# Side-chain swaps in an antibody Fv against an Ig-like domain

The target is an Ig-like domain-containing protein from Archelosauria.

Target sequence: MWMLPLWLWILFPGCVAVTGPRMVTGPEGGSVSVTCSYNWGYEMNGKFWCRKRSSVRCSDGFIIRTSGSEAKVQKGRFSIQDNHSLRVFTATMKNLTETDAGTYHCGVVINSWSDPRHAVEVIVSPAPRTATSTSCSWSA

Starting Fv, with heavy (HC) and light (LC) chains each numbered sequentially: VH: QVQLVESGGGLVKPGGSLRLSCVSSGFSVSKSWMSWVRQAPGGGLEWVANIYGDGSPDYYVDSVKGRFTSSRDNTKNSLFLQLNSLRAEDTGIYYCTRVHQGDINWGQGTLVTVSS VL: DVVLTQSPLSLPVILGQPASISCRSSQSLINNLGQNDLNWFQQRPGQSPRRLIYKASNRDSGVPERFSGSGSGTDFTLEISRVEAEDVGIYYCMQTIQALPTFGQGTKVEIK

Predicted starting complex, target first:
């Protein structure tokens, strides 16, 4: 029996370093903001928001990231900002569409190995103004 | 290898001033969370300042606000702490520290004595 | 401000025997991740402080297994299972729940 390499167990630190909401909901055409928390000592690390590919990977790199400062970063309809004293960062997605629904990561940029991250489900709700609406794009 | 070497301590009368230096190697001071921690003669430890280095505001313990200020010289990879209007209760060993991803690196300290 | 109170402040010990130091916090040290922002430091005579324990119970790199931390919320304990001569020094708890950390008063450990 060949055991898993012991160094793989060392590469999985038992520390939860980022947490946030499990799920957020925003209306189509509106916006959603996600606030995630991190541990003391990571204030100067960049923070990121990305679409999930797997538990440890983004699908197309970072949608948006901070530099490690508290300066707000804006890239099209996305923004992200860190608050060092509260140890939180907030990512915002504006002009939501049906295709924005899915699982995302908020996380902390470290070097070359696994970046600590938290999975957030983004739900896009339909506009509820029409009683005779023929369809909701993703809600039943 | 991370190293921090403090200097600039000495004997000074109340109301006087000193400038402490922290010369660092193995990392860049300019983008690092640096701190000062002091130790009173009775052993008590006090975290004096957080200096983030990214344009974020520095943070000081209330007992030194308005009297202590920090600066950096990126060309010498050095951090400075200007100690003004010194009081007897400021006497102690001043440690320069780096906070990085939850780890804390300490220098060896420099002694500041405020006495008549 | 978070106040940390250590007990005892002076702890004479016998080589090979266990030792225990208490740290109480004026408020909960549980952070947004559900973890305890409490650290333990050792300072040997003539040396800078050295971290032993982080997040209340995790040993730092190179720290002997005879050191262990426990507790949650407001009450924390550092234990030395068998005291060795090199364990002489002052031990401090330190909180990182706030932006500016604070320390307990220190516990001086000395051999009887």
């Amino acid at each position: 029996m060949w055991m898993l390499p012991l160094w793989l167990w060392i590469l999985f630190p038992g520390c939860v370093a980022v947490t946030g909401p499990r799920m957020v909901t925003g209306p189509e055409g509106g916006s959603v903001s996600v606030t995630c928390s991190y541990n003391w000592g990571y204030e100067m690390n960049g923070k990121f928001w990305c679409r999930k590919r797997s538990s440890v990977r983004c699908s197309d790199g970072f949608i948006i990231r901070t530099s490690g400062s508290e300066a707000k970063v804006q890239k099209g309809r996305f923004s992200i900002q860190d608050n060092h004293s509260l140890r939180v960062f907030t990512a915002t997605m504006k002009n939501l569409t049906e295709t924005d629904a899915g699982t995302y990561h908020c996380g902390v940029v470290i070097n070359s190995w696994s970046d600590p991250r938290h999975a957030v489900e983004v739900i896009v709700s339909p506009a509820p103004r029409t009683a005779t609406s023929t369809s909701c794009s993703w809600s039943a | 290898q991370v190293q921090l070497v403090e200097s600039g301590g000495g004997l000074v009368k109340p109301g006087g001033s000193l400038r402490l230096s922290c010369v660092s190697s193995g990392f860049s001071v300019s983008k690092s969370w640096m701190s000062w921690v002091r130790q009173a003669p009775g052993g008590g430890l006090e975290w004096v300042a957080n200096i983030y280095g990214d344009g974020s505001p520095d943070y000081y313990v209330d007992s030194v606000k308005g009297r202590f200020t920090s600066s950096r010289d990126n060309t010498k990879n050095s951090l400075f702490l200007q100690l003004n209007s010194l009081r007897a209760e400021d006497t102690g060993i001043y440690y320069c520290t780096r906070v990085h991803q939850g780890d804390i690196n300490w220098g060896q300290g420099t002694l500041v004595t405020v006495s008549s | 401000d978070v106040v940390l109170t250590q007990s005892p402040l002076s702890l004479p010990v016998i080589l090979g025997q266990p030792a225990s130091i208490s740290c109480r916090s004026s408020q909960s040290l549980i952070n947004n991740l559900g973890q305890n922002d409490l650290n333990w430091f050792q300072q040997r005579p003539g040396q800078s402080p050295r971290r032993l324990i982080y997040k209340a119970s995790n040993r730092d790199s190179g720290v002997p297994e005879r050191f262990s931390g426990s507790g949650s919320g407001t009450d924390f304990t550092l234990e030395i299972s068998r005291v060795e001569a090199e364990d002489v020094g002052i031990y401090y708890c330190m909180q990182t729940i706030q932006a500016l950390p604070t320390f307990g008063q220190g516990t001086k450990v000395e051999i009887k």

All structures and outcomes here are computed, and none rests on a binding measurement.

Round 1. Introduced together, HC G102Y, LC I97V and LC L100P are a predicted setback for binding. In CDR-H3, HC Tyr102 packs on target Trp40, which glycine only grazed. In CDR-L3, LC Val97 keeps the backbone hydrogen bond to target Arg87, and position 100 still makes no lasting contact. CDR-L1 loses hydrogen bonds to target Ser37 and Asn39 while gaining one to Leu86, possibly a poor trade. The starting design remains the template.

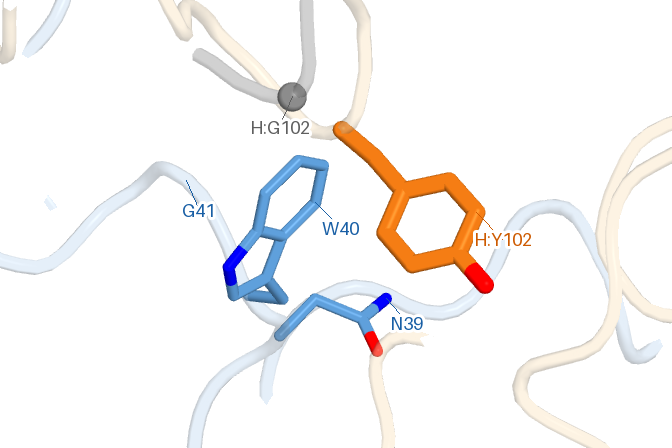
HC G102Y beside target Asn39, Trp40 and Gly41, with the old side chain gray, the new one orange and target residues blue. In every panel, a dashed line is a polar contact in that particular model; a bond that most other predictions lack is treated as absent in the text.

Round 2. For HC P57N, the short version is better predicted binding. The CDR-H2 proline scarcely reached target Glu70, whereas asparagine hydrogen-bonds to it, an amide donor being a natural partner for a carboxylate. HC Gln101 also gains packing on target Ile110, while HC Asp54 leaves target Ser69. This variant becomes the template.

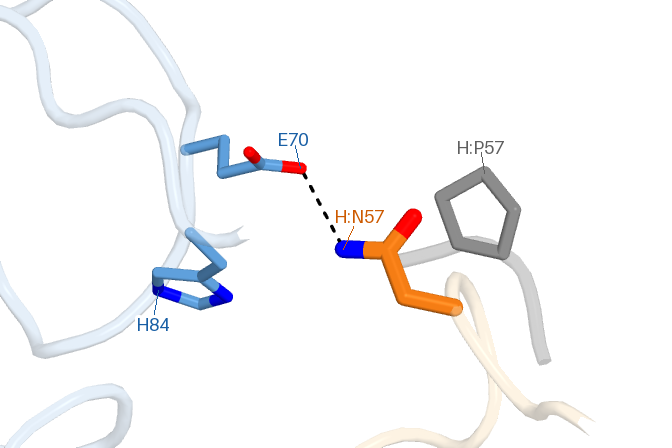
HC P57N with target Glu70 and His84.

Round 3. The set HC Y52H, HC I104W and LC P101R is predicted to underperform the template by far. No reliable complex emerges, so the new contacts are unknown. HC Tyr52 lay against target Met44, and HC Ile104 and LC Pro101 against target Trp40. Two larger side chains, one charged, may overcrowd that tryptophan.

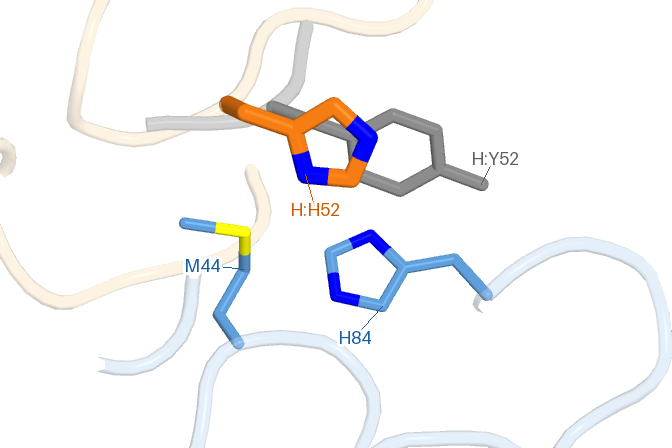
HC Y52H laid onto the earlier pose, near target Met44 and His84.

Round 4. For complex formation, HC G53P, LC N32S and LC L33I bring a large predicted loss. HC Pro53 gains packing on target Met44, but LC Ser32 gives up the asparagine's contact with target Ser37 and its bond to the Leu86 backbone. LC Leu33 covered target Val16 to Thr19 and Ser37 to Asn39; isoleucine, branching closer to the backbone, reaches only Thr19 and Ser37. This weakened CDR-L1 grip is a plausible cause.

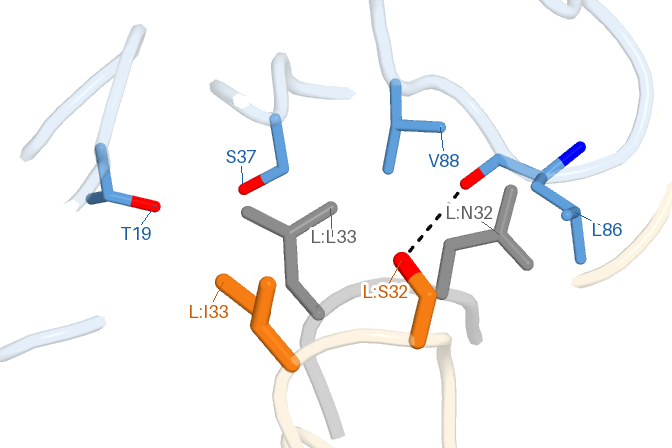
LC L33I and N32S with target Thr19, Ser37, Leu86 and Val88, the old binder laid onto the new pose.

Round 5. Against the target, the variant with HC W33G, HC N57S and LC Q35E is predicted to perform worse than the template. Glycine in CDR-H1 removes the ring that packed on target Trp40, Gly41 and Glu43, and the shorter HC Ser57 loses the bond to target Glu70. LC Glu35 abandons hydrogen bonds with target Val16 and Asn39 for the Gly14 backbone. Any of these could contribute.

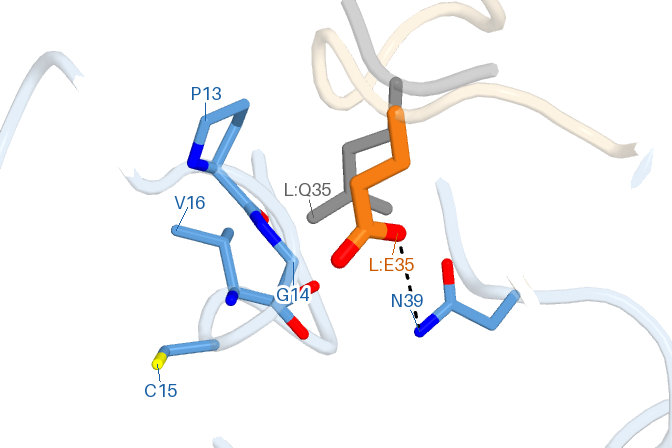
LC Q35E with target Pro13 to Val16 and Asn39.

Round 6. The HC Y52L mutant looks like a draw in the predictions. Leucine packs on target Met44 as tyrosine did, suggesting that a nonpolar surface suffices here without the ring or hydroxyl. The template stands.

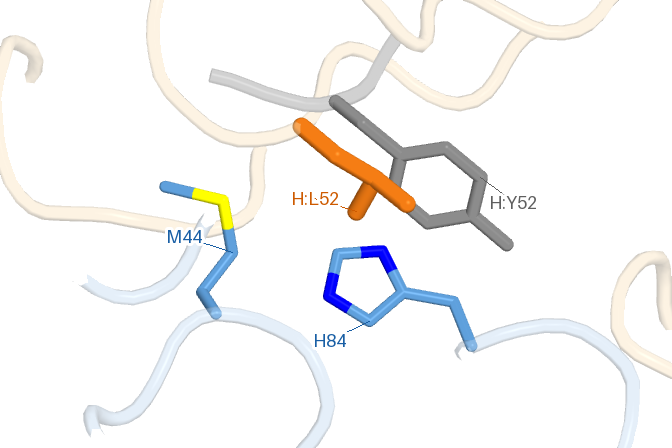
HC Y52L with target Met44 and His84.

Round 7. Introduced alone, LC L100P is predicted to be neutral. Neither residue holds a stable target contact. The bond from HC Asn57 to target Glu70 disappears and LC Gln35 gains one to the target Pro13 backbone, so the Glu70 bond may not fully explain round 2. The swap is not kept.

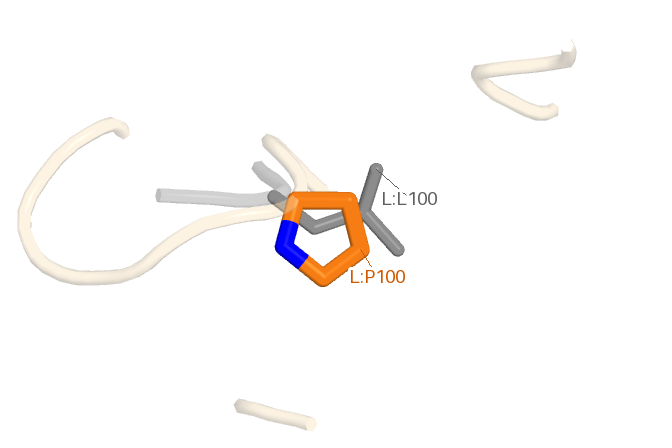
LC L100P, with no target residue close enough to draw.

Round 8. The verdict on HC W33F, HC Y52L and LC I97V is better predicted binding. HC Phe33 preserves the tryptophan's packing on target Trp40, Gly41 and Glu43, while HC Leu52 extends from target Met44 to Glu43 and His84. LC Val97 retains its backbone bond to target Arg87, and LC Gln98 adds another. Since Y52L alone was neutral, the smaller side chains may fit better in combination. All three enter the template.

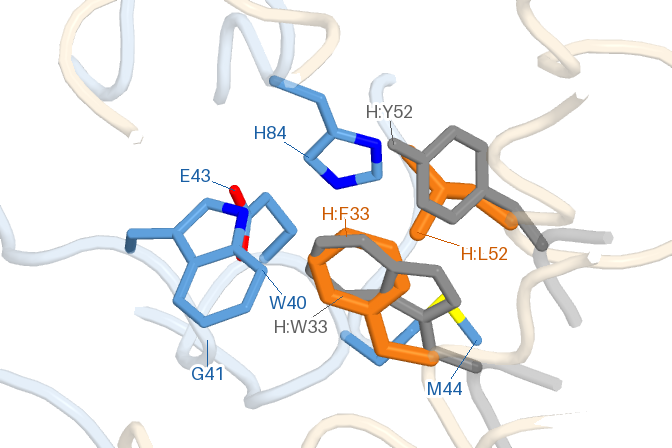
HC W33F and Y52L with target Trp40, Gly41, Glu43, Met44 and His84.

Round 9. The swap LC P101E matches the template in predicted binding. Glutamate keeps proline's packing on target Trp40 and adds a hydrogen bond to it. Lost packing from HC Phe33 to target Gly41, and from HC Leu52 to target Met44 and His84, may offset this. The template is unchanged.

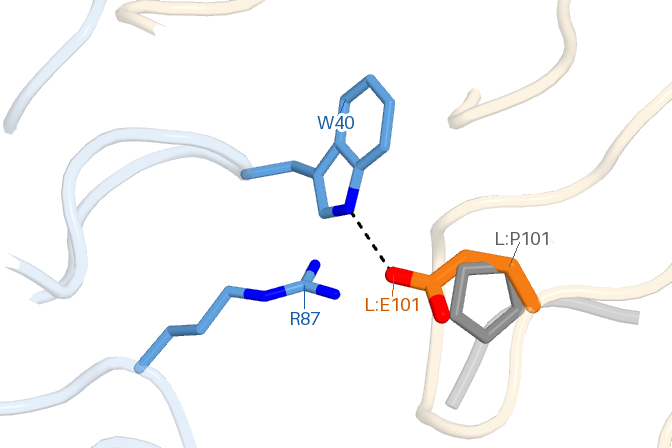
LC P101E with target Trp40 and Arg87.

Round 10. The consequence of HC S32G, HC G102V and LC D37G is a predicted loss. HC position 32 only brushes target Met44 either way, while HC Val102 and LC Gly37 lose their predecessors' marginal contacts with target Trp40 and Arg87, respectively. The damage may be indirect: LC Asn31 and Lys55 both stop hydrogen-bonding to target Asn39, and HC Ile104 leaves target Trp40.

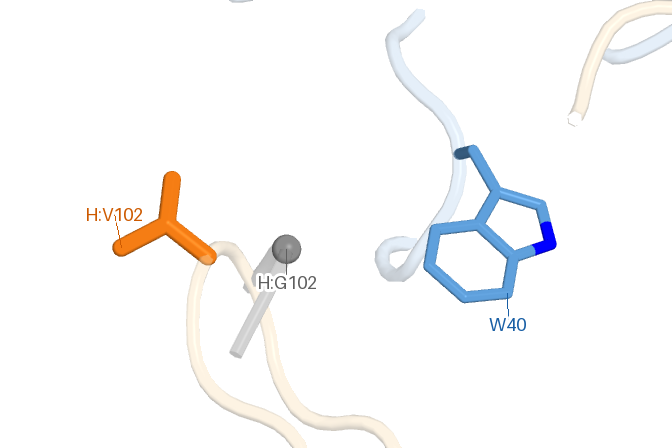
HC G102V with target Trp40.

Round 11. The variant carrying HC G53L, G102S and I104L is expected to perform worse than the template. HC Leu53 adds packing on target Met44, Gly68 and Ser69, HC Leu104 stays on target Trp40, and HC Ser102 makes no persistent contact. Target Asn39 again loses hydrogen bonds, now from LC Asn31 and Gln35, which may outweigh the added packing.

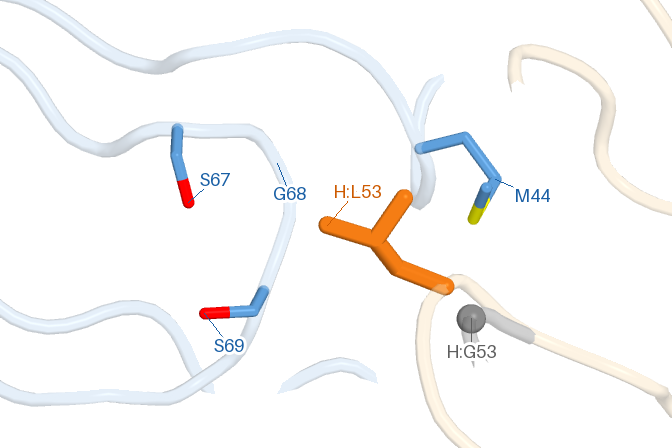
HC G53L with target Met44, Ser67, Gly68 and Ser69.

Round 12. The mutant with HC G102Y, LC A99V and LC P101E looks like an improvement in the predictions. Where glycine hardly touched, HC Tyr102 packs on target Asn39 and Trp40 and forms a backbone-to-backbone hydrogen bond with Trp40. LC Glu101 also bonds to that tryptophan, while LC Val99 loosens alanine's contact with target Ser85. The tyrosine's backbone bond, absent in round 1, may matter, although no variant isolates this swap. All three join the template.

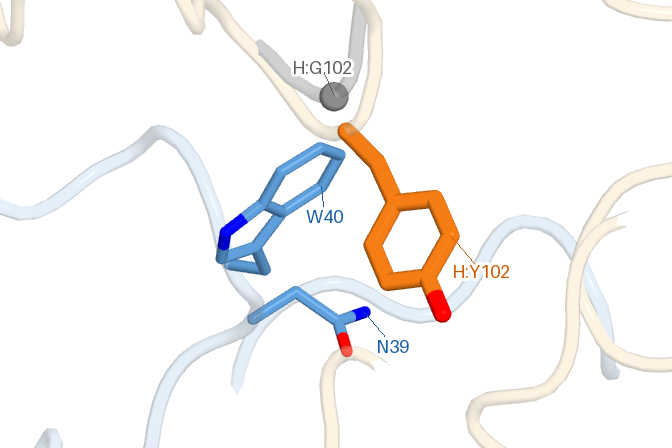
HC G102Y with target Asn39 and Trp40.

Round 13. Introduced together, HC V99I, LC Q35E and LC E101P are a large predicted setback. HC Ile99 and LC Pro101 still pack on target Trp40, but its hydrogen bonds with LC Glu101 and HC Tyr102 vanish, as does the salt bridge from LC Asp37 to target Arg87. LC Glu35, lacking glutamine's amide donor, again fails to bond with target Val16 and Asn39. The combined polar losses probably explain the decline.

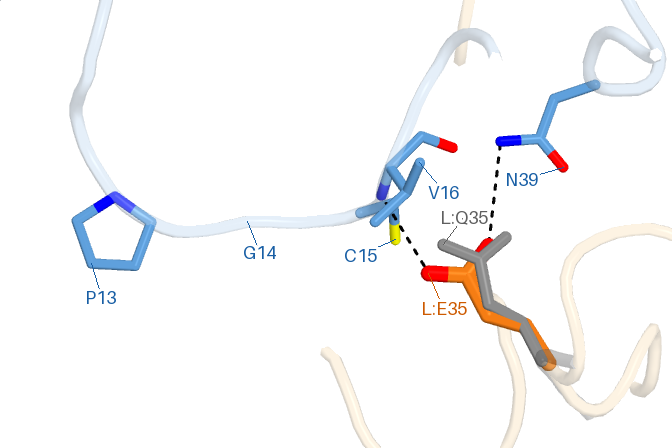
LC Q35E with target Pro13, Gly14, Cys15, Val16 and Asn39.

Round 14. For HC F33K, HC S56V and LC Q35I, the short version is much worse predicted binding. HC Lys33 keeps the packing on target Glu43 and adds a salt bridge, while HC Val56 loses a faint contact with target Glu70. Nonpolar LC Ile35 cannot reproduce glutamine's bonds to target Val16 and Asn39, and the new charge pair apparently does not compensate.

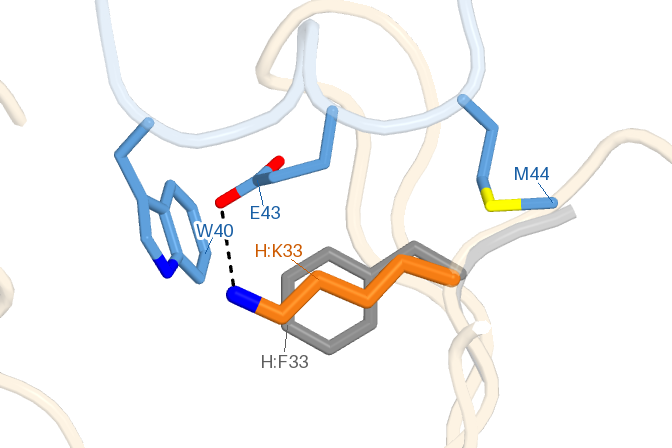
HC F33K with target Trp40, Glu43 and Met44.

Round 15. The swap LC T96S is predicted to match the template, which stays as it is. Serine retains both the packing on target Trp40 and the backbone bond to target Arg87, so threonine's methyl group seems dispensable.

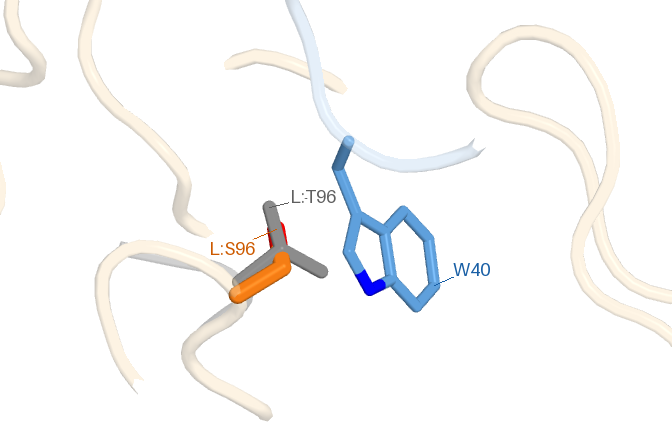
LC T96S with target Trp40.

Round 16. For complex formation, LC N32Y brings a large predicted loss, with no trustworthy pose. The asparagine packed on target Ser37 and hydrogen-bonded to the Leu86 backbone. Tyrosine may be too bulky here, and the serine of round 4 perhaps too short, suggesting a site suited to asparagine's reach.

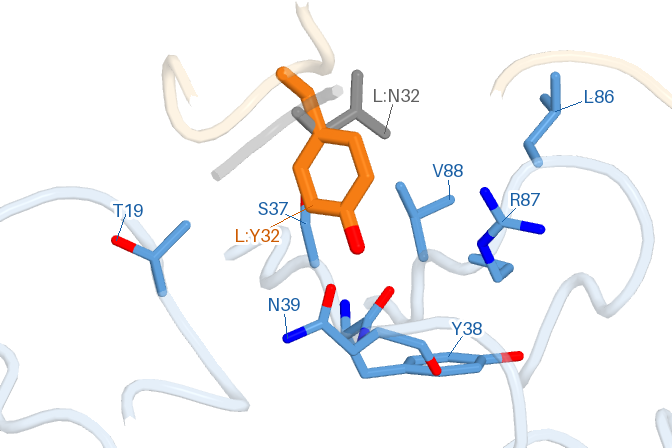
LC N32Y laid onto the earlier pose, with target Thr19, Ser37 to Asn39 and Leu86 to Val88.

The best design is the template from round 12, predicted to bind far better than the start, with a confidently modelled interface. It carries HC W33F, Y52L, P57N and G102Y, and LC I97V, A99V and P101E.

Final sequence: VH: QVQLVESGGGLVKPGGSLRLSCVSSGFSVSKSFMSWVRQAPGGGLEWVANILGDGSNDYYVDSVKGRFTSSRDNTKNSLFLQLNSLRAEDTGIYYCTRVHQYDINWGQGTLVTVSS VL: DVVLTQSPLSLPVILGQPASISCRSSQSLINNLGQNDLNWFQQRPGQSPRRLIYKASNRDSGVPERFSGSGSGTDFTLEISRVEAEDVGIYYCMQTVQVLETFGQGTKVEIK

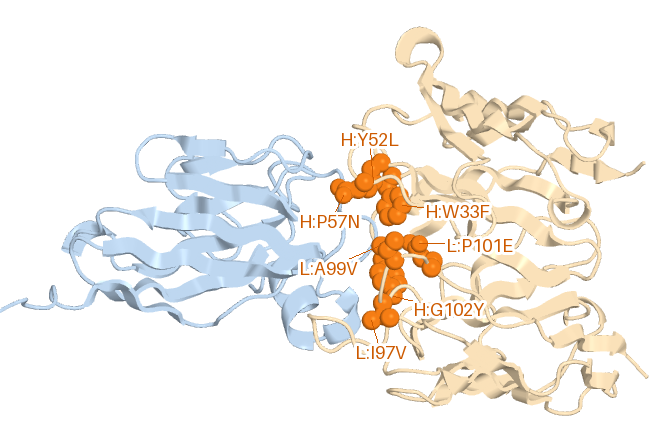
The final complex, with the target pale blue, the binder pale orange and side chains that differ from the start as orange spheres.

The predictions favor a binder that surrounds target Trp40 with aromatic and aliphatic groups (HC Trp47, Val99 and Tyr102, and LC Met94), supported by hydrogen bonds from LC Glu101 and the CDR-H3 backbone. In CDR-L1, they favor amides at LC 31 and 35 for target Asn39, asparagine at LC 32 for the target Leu86 backbone, and leucine at LC 33 to cover target Val16 to Thr19 and Ser37 to Asn39. Target Arg87 pairs with LC Asp37 and with the CDR-L3 backbone, where LC 96 and 97 tolerate trimming. On the heavy chain, the favored residues are phenylalanine at 33 against target Glu43, leucine at 52 against Met44, and asparagine at 57 for Glu70 and His84.

The clearest swap to avoid is tyrosine at LC 32. Replacing LC Gln35, LC Leu33 or HC Gly53, removing the ring at HC 33, and enlarging both HC 104 and LC 101 beside target Trp40 also accompany weaker predicted binding, although these appear only in combined swaps.